Q: What is the target, and where does the binder sit on it?

A: It is a bacterial copper amine oxidase, or possibly one domain of it. The site consists mostly of loops, with some helical surface. All structures and outcomes here are computed predictions, and none is an experimental measurement.

Q: The target sequence is: MTVHRHPSCGCCGGWVQHMRQAGFPVNVVNVDDVMTPKRRLGVPDTQASCHTTEVAGYVVEGHVPAGDIQRLLRERPAARGLVLPGMPLGSPGMEVADGRRQAYTVQLLGHDGRLSTFQHHPASAGKRSPAR

The starting design, an 83-residue minibinder, is: QDYTFEEVMRMPPNSPLKEFGGFIMSLSPRYLRRRVRRARRLGPEAYPALGPIFQNLEMIREENGEREYRIALRLLERRAFNQ

The predicted pose of the binder on its target:
């Protein structure tokens, strides 16, 4: 897979490590403006994240878990790829010390630009002591 | 306002404010000006519909509080308007 990132992006490094640990060979390309690869690959502005990945003819936008990419490559849907906008707390590369995670949904980006649910990832409260 | 980009970028990895700083630095000032001007016109209640920059600002406010949120806003404005 080819990952387009800006050198100032710290969380992209954690995400790349997550991909490599899942067995993906990763080539990193530094770009001056991360919108350039997004425009080329058809990622809408509303779905933008800090990095943009090309894998097996698909675009993968943002901090998409390796399991979702593996499912994408097994199923091979007629689509542009997967999008996860922004940097959701607790997504791969955005982990916090207590393991807390916000809920986020990886969406399938159709060739027509329409979005549909690919995988929902529920919130997790982490290791905090329960306080009432 | 207390923090510069350099100070924010020295924060621990995966801090929401540091990662937000890296994200806005990866975007052109022209793109950011367009997004900021639209957000100013529509007001903060529109932020969830305005895309990931403003969604991540809301995450910072919820997770790190009002002070961190104002720092993030200032960084965004500095990058967008070269201040």
């Amino acid at each position: 897979m080819t990952v387009h990132r800006h050198p100032s992006c710290g969380c992209c490094g954690g995400w790349v490590q997550h991909m490599r640990q899942a067995g993906f060979p990763v080539n990193v390309v530094n770009v001056d403006d991360v919108m350039t690869p997004k425009r080329r690959l058809g990622v809408p502005d509303t779905q933008a994240s800090c990095h943009t990945t090309e894998v097996a003819g698909y675009v993968v936008e943002g901090h998409v878990p390796a399991g979702d990419i593996q499912r994408l490559l097994r199923e091979r849907p007629a689509a542009r790829g997967l999008v996860l906008p922004g940097m959701p707390l607790g997504s791969p590369g955005m982990e916090v010390a207590d393991g807390r995670r916000q809920a986020y949904t990886v969406q399938l980006l159709g060739h027509d630009g329409r979005l549909s649910t690919f995988q929902h990832h529920p919130a997790s409260a982490g290791k905090r002591s329960p306080a009432r | 306002q207390d923090y510069t980009f350099e100070e924010v970028m020295r924060m621990p990895p995966n801090s929401p404010l540091k990662e937000f700083g890296g994200f806005i630095m990866s975007l052109s000032p022209r793109y950011l000006r367009r997004r900021v001007r639209r957000a100013r016109r529509l007001g903060p209640e529109a932020y969830p519909a305005l895309g990931p920059i403003f969604q991540n600002l809301e995450m910072i406010r919820e997770e790190n509080g009002e002070r961190e949120y104002r720092i993030a806003l200032r960084l965004l404005e500095r990058r967008a308007f070269n201040q």

Binder Tyr31, in helix 3, rests against target Met35. What happens to affinity on changing tyrosine 31 to phenylalanine?

A: Predicted affinity holds steady, so the start remains the incumbent, the best design so far. Phe31 meets target Met35 and Asp45, suggesting that the hydroxyl is dispensable.

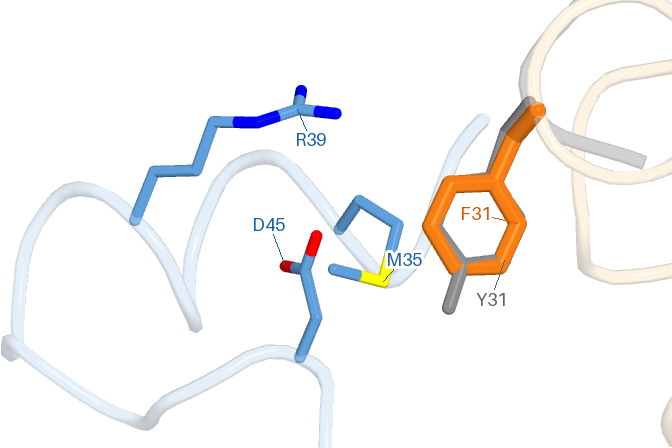
Tyrosine 31 to phenylalanine, with the old side chain gray, the new one orange, and target Met35, Arg39 and Asp45 blue. Throughout, dashed lines are the polar contacts of just the one model drawn; the text follows the consensus of the predictions, so the two can differ.

Q: Binder Glu19, in helix 2, contacts target Gly10, Cys11 and Met94, hydrogen-bonding to the Cys11 backbone. Would glutamate 19 to glutamine leave binding unaffected?

A: Yes, predicted binding is essentially unaffected, and the incumbent stays. Gln19 lies against target Met87 and Met94, while binder Gly22 and Ser26 lose backbone hydrogen bonds to the target. Gains and losses may cancel.

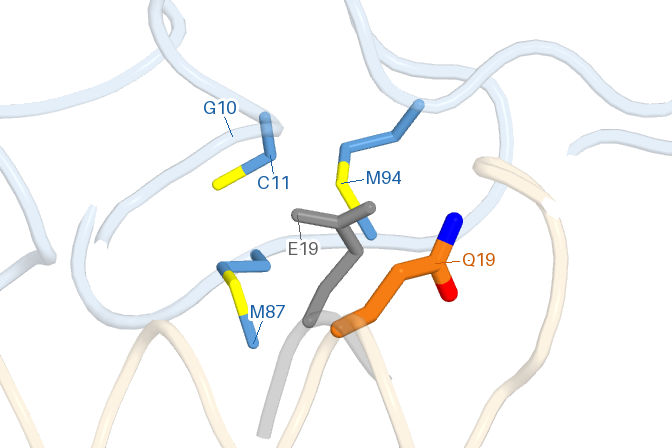
Glutamate 19 to glutamine, with target Gly10, Cys11, Met87 and Met94.

Q: Binder Leu27, in a loop, sits against target Val34 and Met35. Does leucine 27 to valine strengthen the hold?

A: No, modelled binding stays roughly where it was, and leucine is kept. Val27 only grazes target Met35 and Ala48. The pose shifts, and new contacts, including binder Phe23 with target Gly86, may compensate for the shorter side chain.

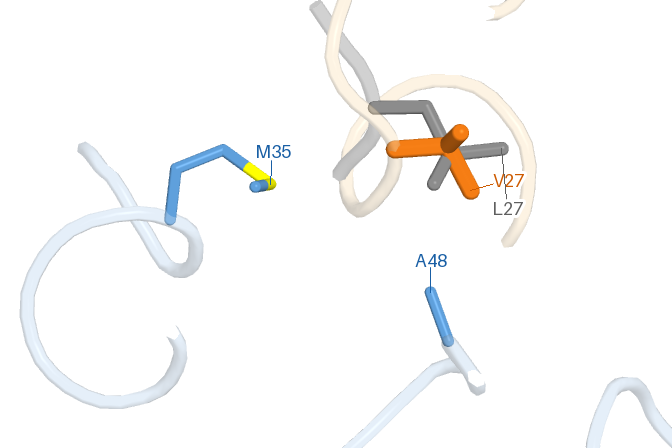
Leucine 27 to valine, with the old binder overlaid on the new pose beside target Met35 and Ala48.

Q: True or false: leucine 27 to phenylalanine, at that same contact with target Val34 and Met35, gives looser binding than the incumbent.

A: False; it is predicted to bind far more tightly and becomes the incumbent. Phe27 keeps those contacts and reaches target Ala48, while binder Arg35 gains a salt bridge to target Asp45. The larger ring probably fills this hydrophobic patch better.

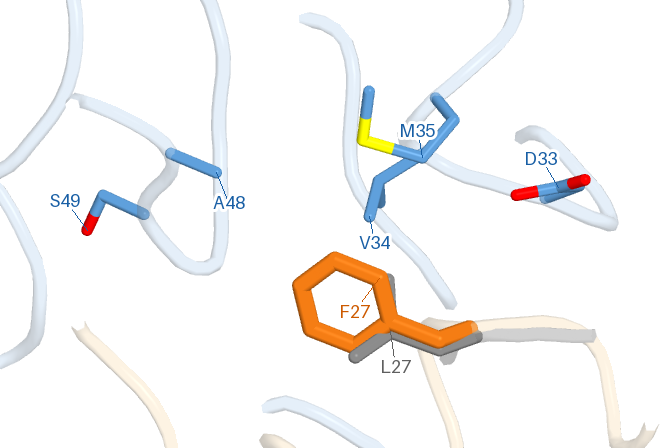
Leucine 27 to phenylalanine, with target Val34, Met35 and Ala48.

Q: Binder Phe27 now covers target Val34, Met35 and Ala48. What is the net effect of phenylalanine 27 to glutamine?

A: A large loss in predicted binding, so phenylalanine stays. The variant cannot be placed on the target with confidence, leaving no contacts to interpret. A polar amide presumably suits this nonpolar patch poorly.

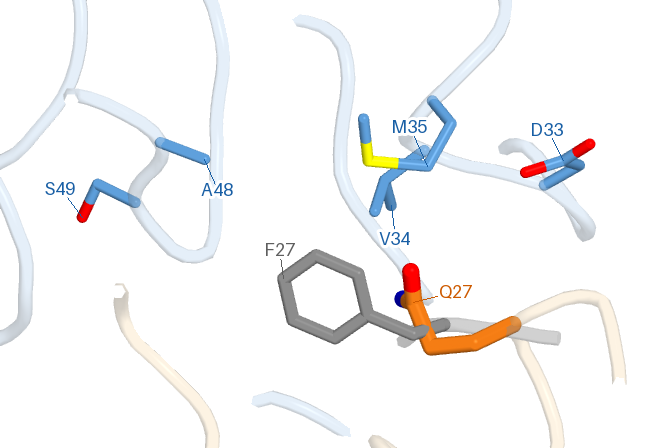
Phenylalanine 27 to glutamine, with target Val34, Met35 and Ala48.

Q: Binder Gly22, in helix 2, lightly brushes target Ser8 and Cys9. Is binding lower or higher after glycine 22 to glutamine?

A: Far lower in the prediction, and glycine is retained. Gln22 makes only faint contact with target Ser8, Gly10 and Cys11. Binder Glu19 loses its hydrogen bond to target Cys11, and binder Arg34 comes near the similarly charged target Arg39. There may be too little room for a long side chain.

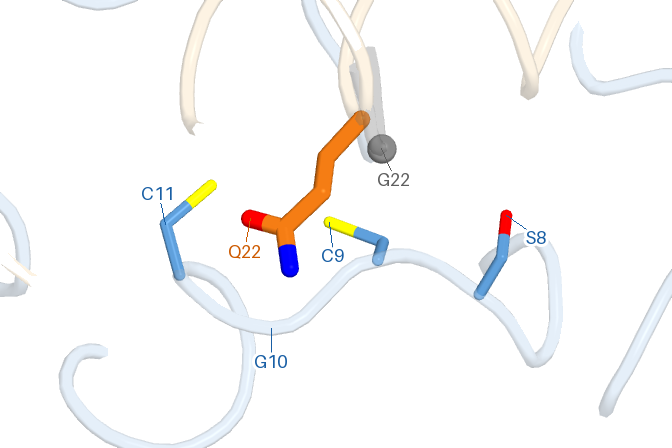
Glycine 22 to glutamine, with target Ser8, Cys9, Gly10 and Cys11.

Q: Binder Asn56, in helix 5, touches target Gly86 and Met87 and hydrogen-bonds to the latter's backbone. What does asparagine 56 to glycine do to affinity?

A: Computed affinity falls, and the incumbent stands. Gly56 has no stable contact, and binder Phe23 loses touch with target Gly86. The amide likely helps secure this target loop.

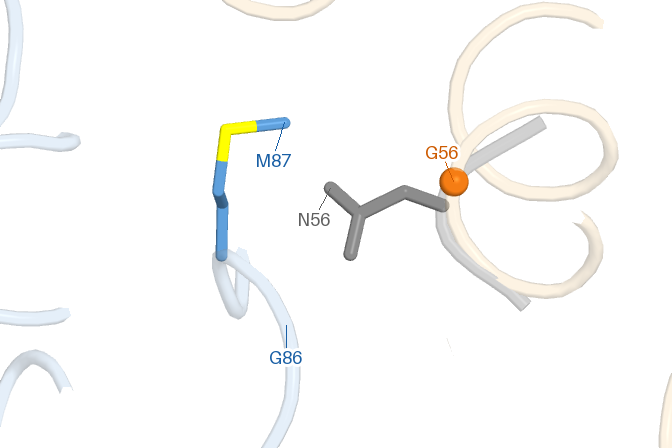
Asparagine 56 to glycine, with target Gly86 and Met87.

Q: Binder Glu63, in helix 5, leans on target Leu89 and forms a salt bridge with target Arg100. Is it true that glutamate 63 to glutamine leaves binding unaffected?

A: Yes, expected binding is about the same, so glutamate stays. Gln63 still meets Leu89 and hydrogen-bonds to Arg100, so a neutral polar partner seems sufficient.

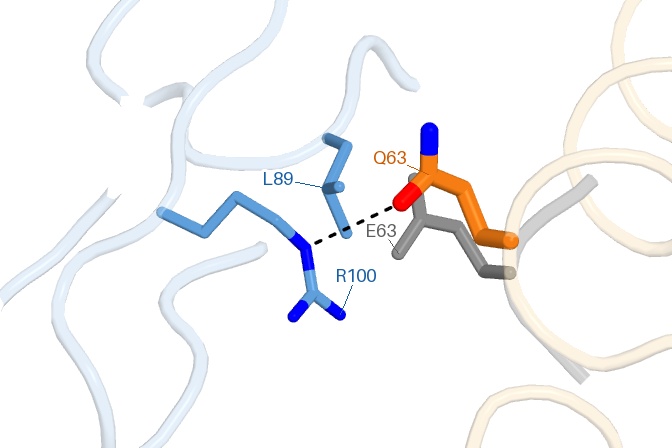
Glutamate 63 to glutamine, with target Leu89 and Arg100.

Q: In the incumbent, Tyr31 lies against target Met35 and Asp45. Does tyrosine 31 to asparagine strengthen binding?

A: No, predicted binding gets much weaker, and tyrosine is kept. Asn31 only skims target Met35 and Arg39. Since phenylalanine is tolerated in the starting design, losing the ring is the likely cause.

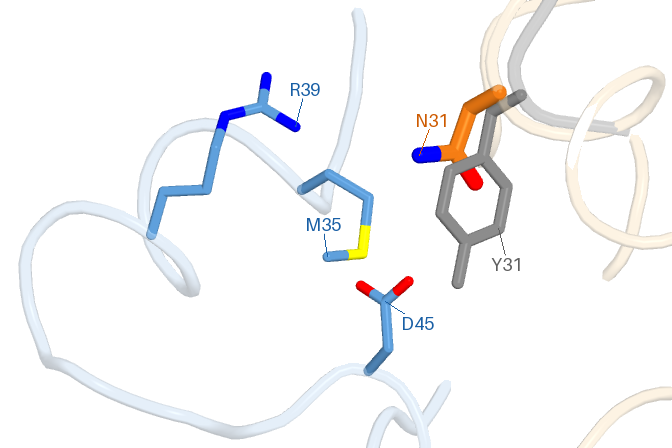
Tyrosine 31 to asparagine, with target Met35, Arg39 and Asp45.

Q: With Phe27 in the binder, its Glu19 contacts target Cys11, Met87 and Met94 and hydrogen-bonds to the Cys11 backbone. True or false: glutamate 19 to glutamine loosens binding in this setting.

A: False; modelled binding is tighter, and this variant becomes the incumbent. Gln19 keeps only target Met94, while binder Met25 gains contact with target His6. The contacts do not readily explain the gain. The same substitution is neutral in the starting design, so its effect appears to depend on its surroundings.

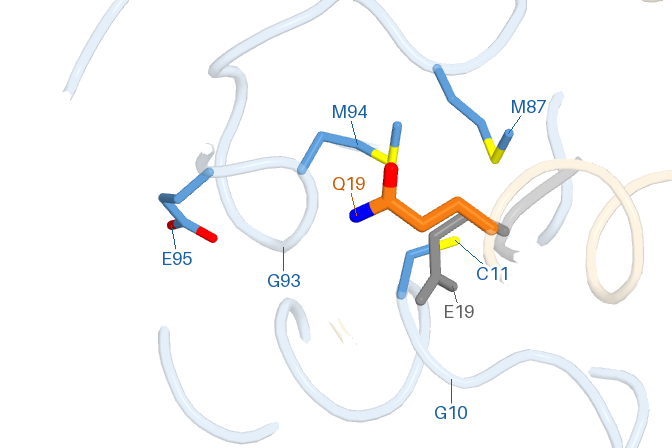
Glutamate 19 to glutamine, with target Cys11, Met87, Met94 and Glu95.

Q: Binder Pro52, in a loop, rests on target Thr46, Ala48 and Pro85. What is the net effect of proline 52 to glycine?

A: A gain in predicted binding, and the substitution is carried forward. Gly52 only brushes those residues and target Gly86, but binder Tyr31 gains a hydrogen bond to target Asp45. A more flexible loop may let neighbouring parts settle better.

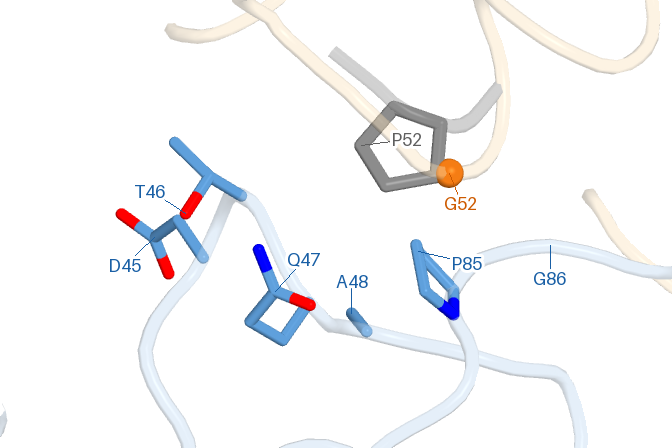
Proline 52 to glycine, with target Thr46, Ala48, Pro85 and Gly86.

Q: Binder Asn64, in helix 5, has no lasting contact with the target. Is binding lower or higher after asparagine 64 to tyrosine?

A: Neither; computed binding is essentially the same, and asparagine stays. Tyr64 reaches target Leu89, but binder Met59 loses contact with target Pro88, perhaps an even trade.

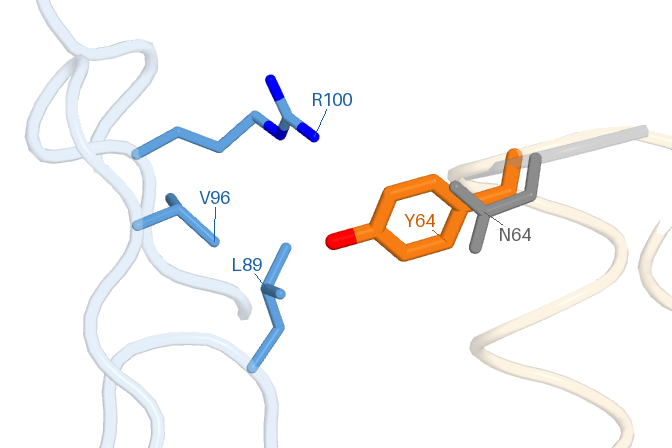
Asparagine 64 to tyrosine, with target Leu89, Val96 and Arg100.

Q: Binder Asn56 still touches target Met87 and hydrogen-bonds to its backbone. What happens to affinity with asparagine 56 to glycine in the present incumbent?

A: Predicted affinity falls sharply, so asparagine remains. Gly56 again makes no consistent contact, and binder Met59 parts from target Pro88. This supports an anchoring role for the asparagine.

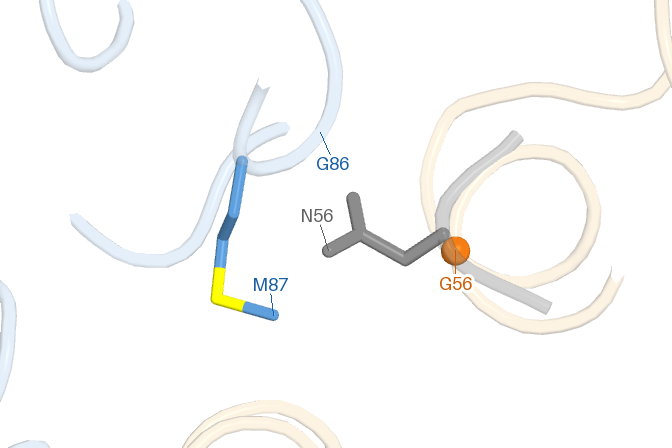
Asparagine 56 to glycine, with target Gly86 and Met87.

Q: Binder Lys18, in helix 2, makes no regular contact with the target. Would lysine 18 to arginine leave binding unaffected?

A: Yes, modelled binding is essentially unchanged, and lysine is kept. Arg18 hydrogen-bonds to the backbone of target Ser8, but that bond may do little more than replace one with water.

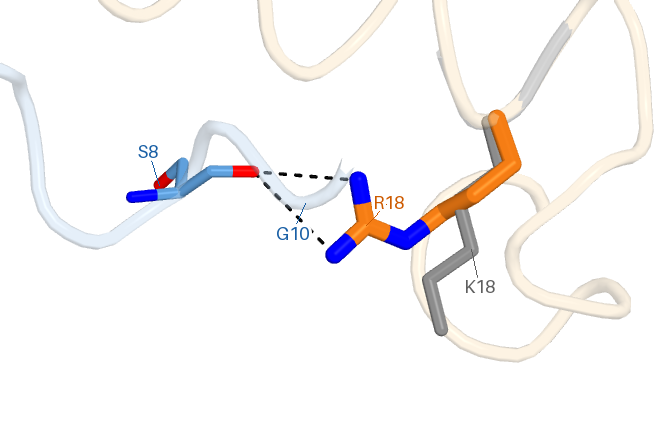
Lysine 18 to arginine, with target Ser8 and Gly10.

Q: Binder Tyr31 now contacts target Met35 and Asp45, with a hydrogen bond to the latter. Does tyrosine 31 to histidine strengthen the hold?

A: No, predicted binding stays about level, and tyrosine remains. His31 keeps Met35 but loses Asp45, which binder Arg35 now lies against. A flat ring on the methionine seems to matter more than the hydrogen bond.

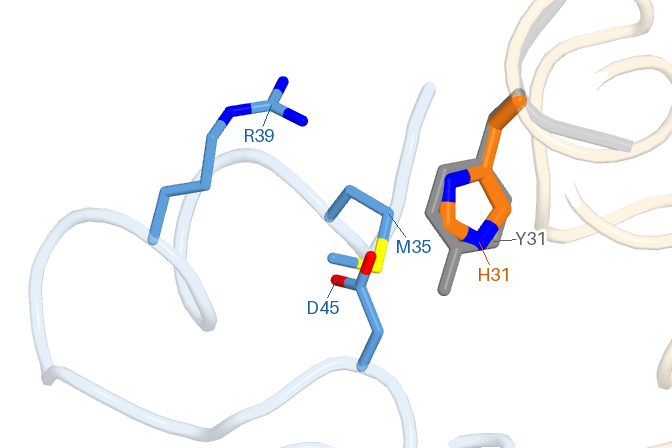
Tyrosine 31 to histidine, with target Met35, Arg39 and Asp45.

Q: Binder Gln19 sits against target Met94. True or false: the glutamine 19 to isoleucine variant binds less tightly than the incumbent.

A: False; expected binding is roughly equal, and glutamine stays. Ile19 contacts target Met87 and Met94. These methionines seem to accept an uncharged neighbour whether it is polar or hydrophobic.

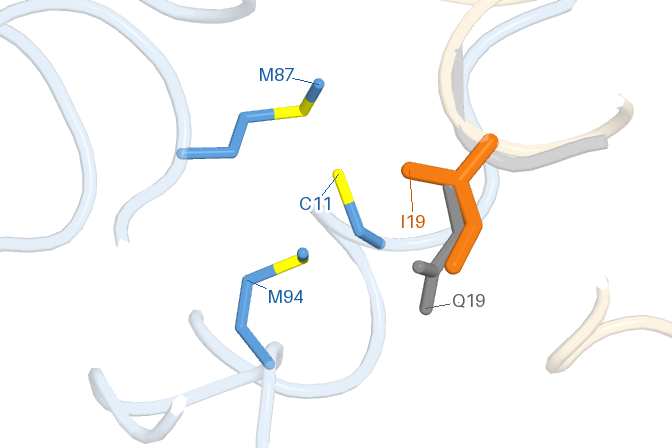
Glutamine 19 to isoleucine, with target Cys11, Met87 and Met94.

Q: Binder Glu63 still touches target Leu89 and pairs with target Arg100. Is binding lower or higher after glutamate 63 to aspartate?

A: Neither, by the prediction, so the incumbent holds. Asp63 preserves both the contact and the salt bridge, perhaps because the flexible arginine accommodates a shorter partner.

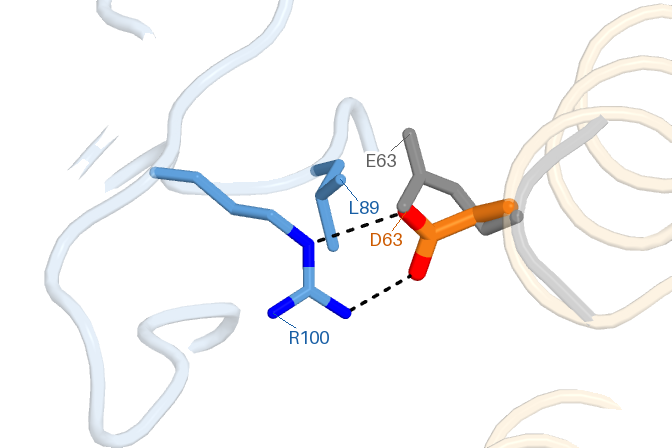
Glutamate 63 to aspartate, with target Leu89 and Arg100.

Q: Which design is best overall?

A: The one combining leucine 27 to phenylalanine, glutamate 19 to glutamine and proline 52 to glycine. It is predicted to bind far better than the start, with a confidently modelled interface.

Its sequence is: QDYTFEEVMRMPPNSPLKQFGGFIMSFSPRYLRRRVRRARRLGPEAYPALGGIFQNLEMIREENGEREYRIALRLLERRAFNQ

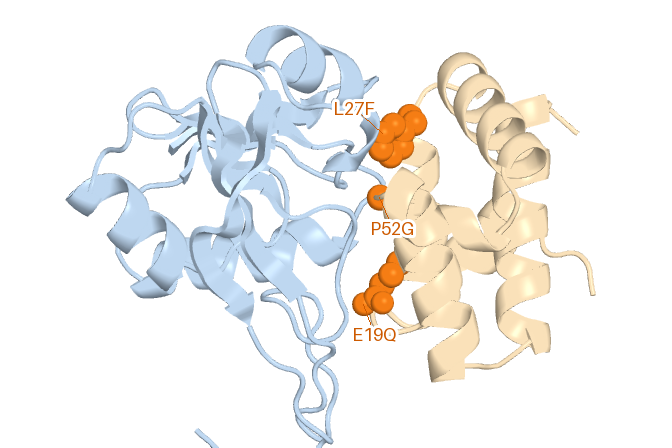
The whole final complex, with the target pale blue, the binder pale orange, and side chains that differ from the start as orange spheres.

Q: What does this target want from a binder?

A: The predictions favor rings around target Met35. Phenylalanine at binder position 27 also covers target Val34 and Ala48, while tyrosine, phenylalanine or histidine serves at 31. They also favor binder Asn56, bonded to the backbone of target Met87, and glycine at binder positions 22 and 52.

With Phe27 present, binder position 19 does best uncharged, as glutamine or isoleucine beside target Met94. Binder position 63 accepts glutamate, aspartate or glutamine opposite target Arg100. Binder Phe23, Ser26, Arg34, Gln55 and Met59 also line the modelled interface, though no variant tests them.

The predictions argue against amides in place of the rings at 27 and 31, glutamine at 22, and removing the side chain at 56. Extra contacts from binder positions 18 and 64 bring no clear predicted benefit.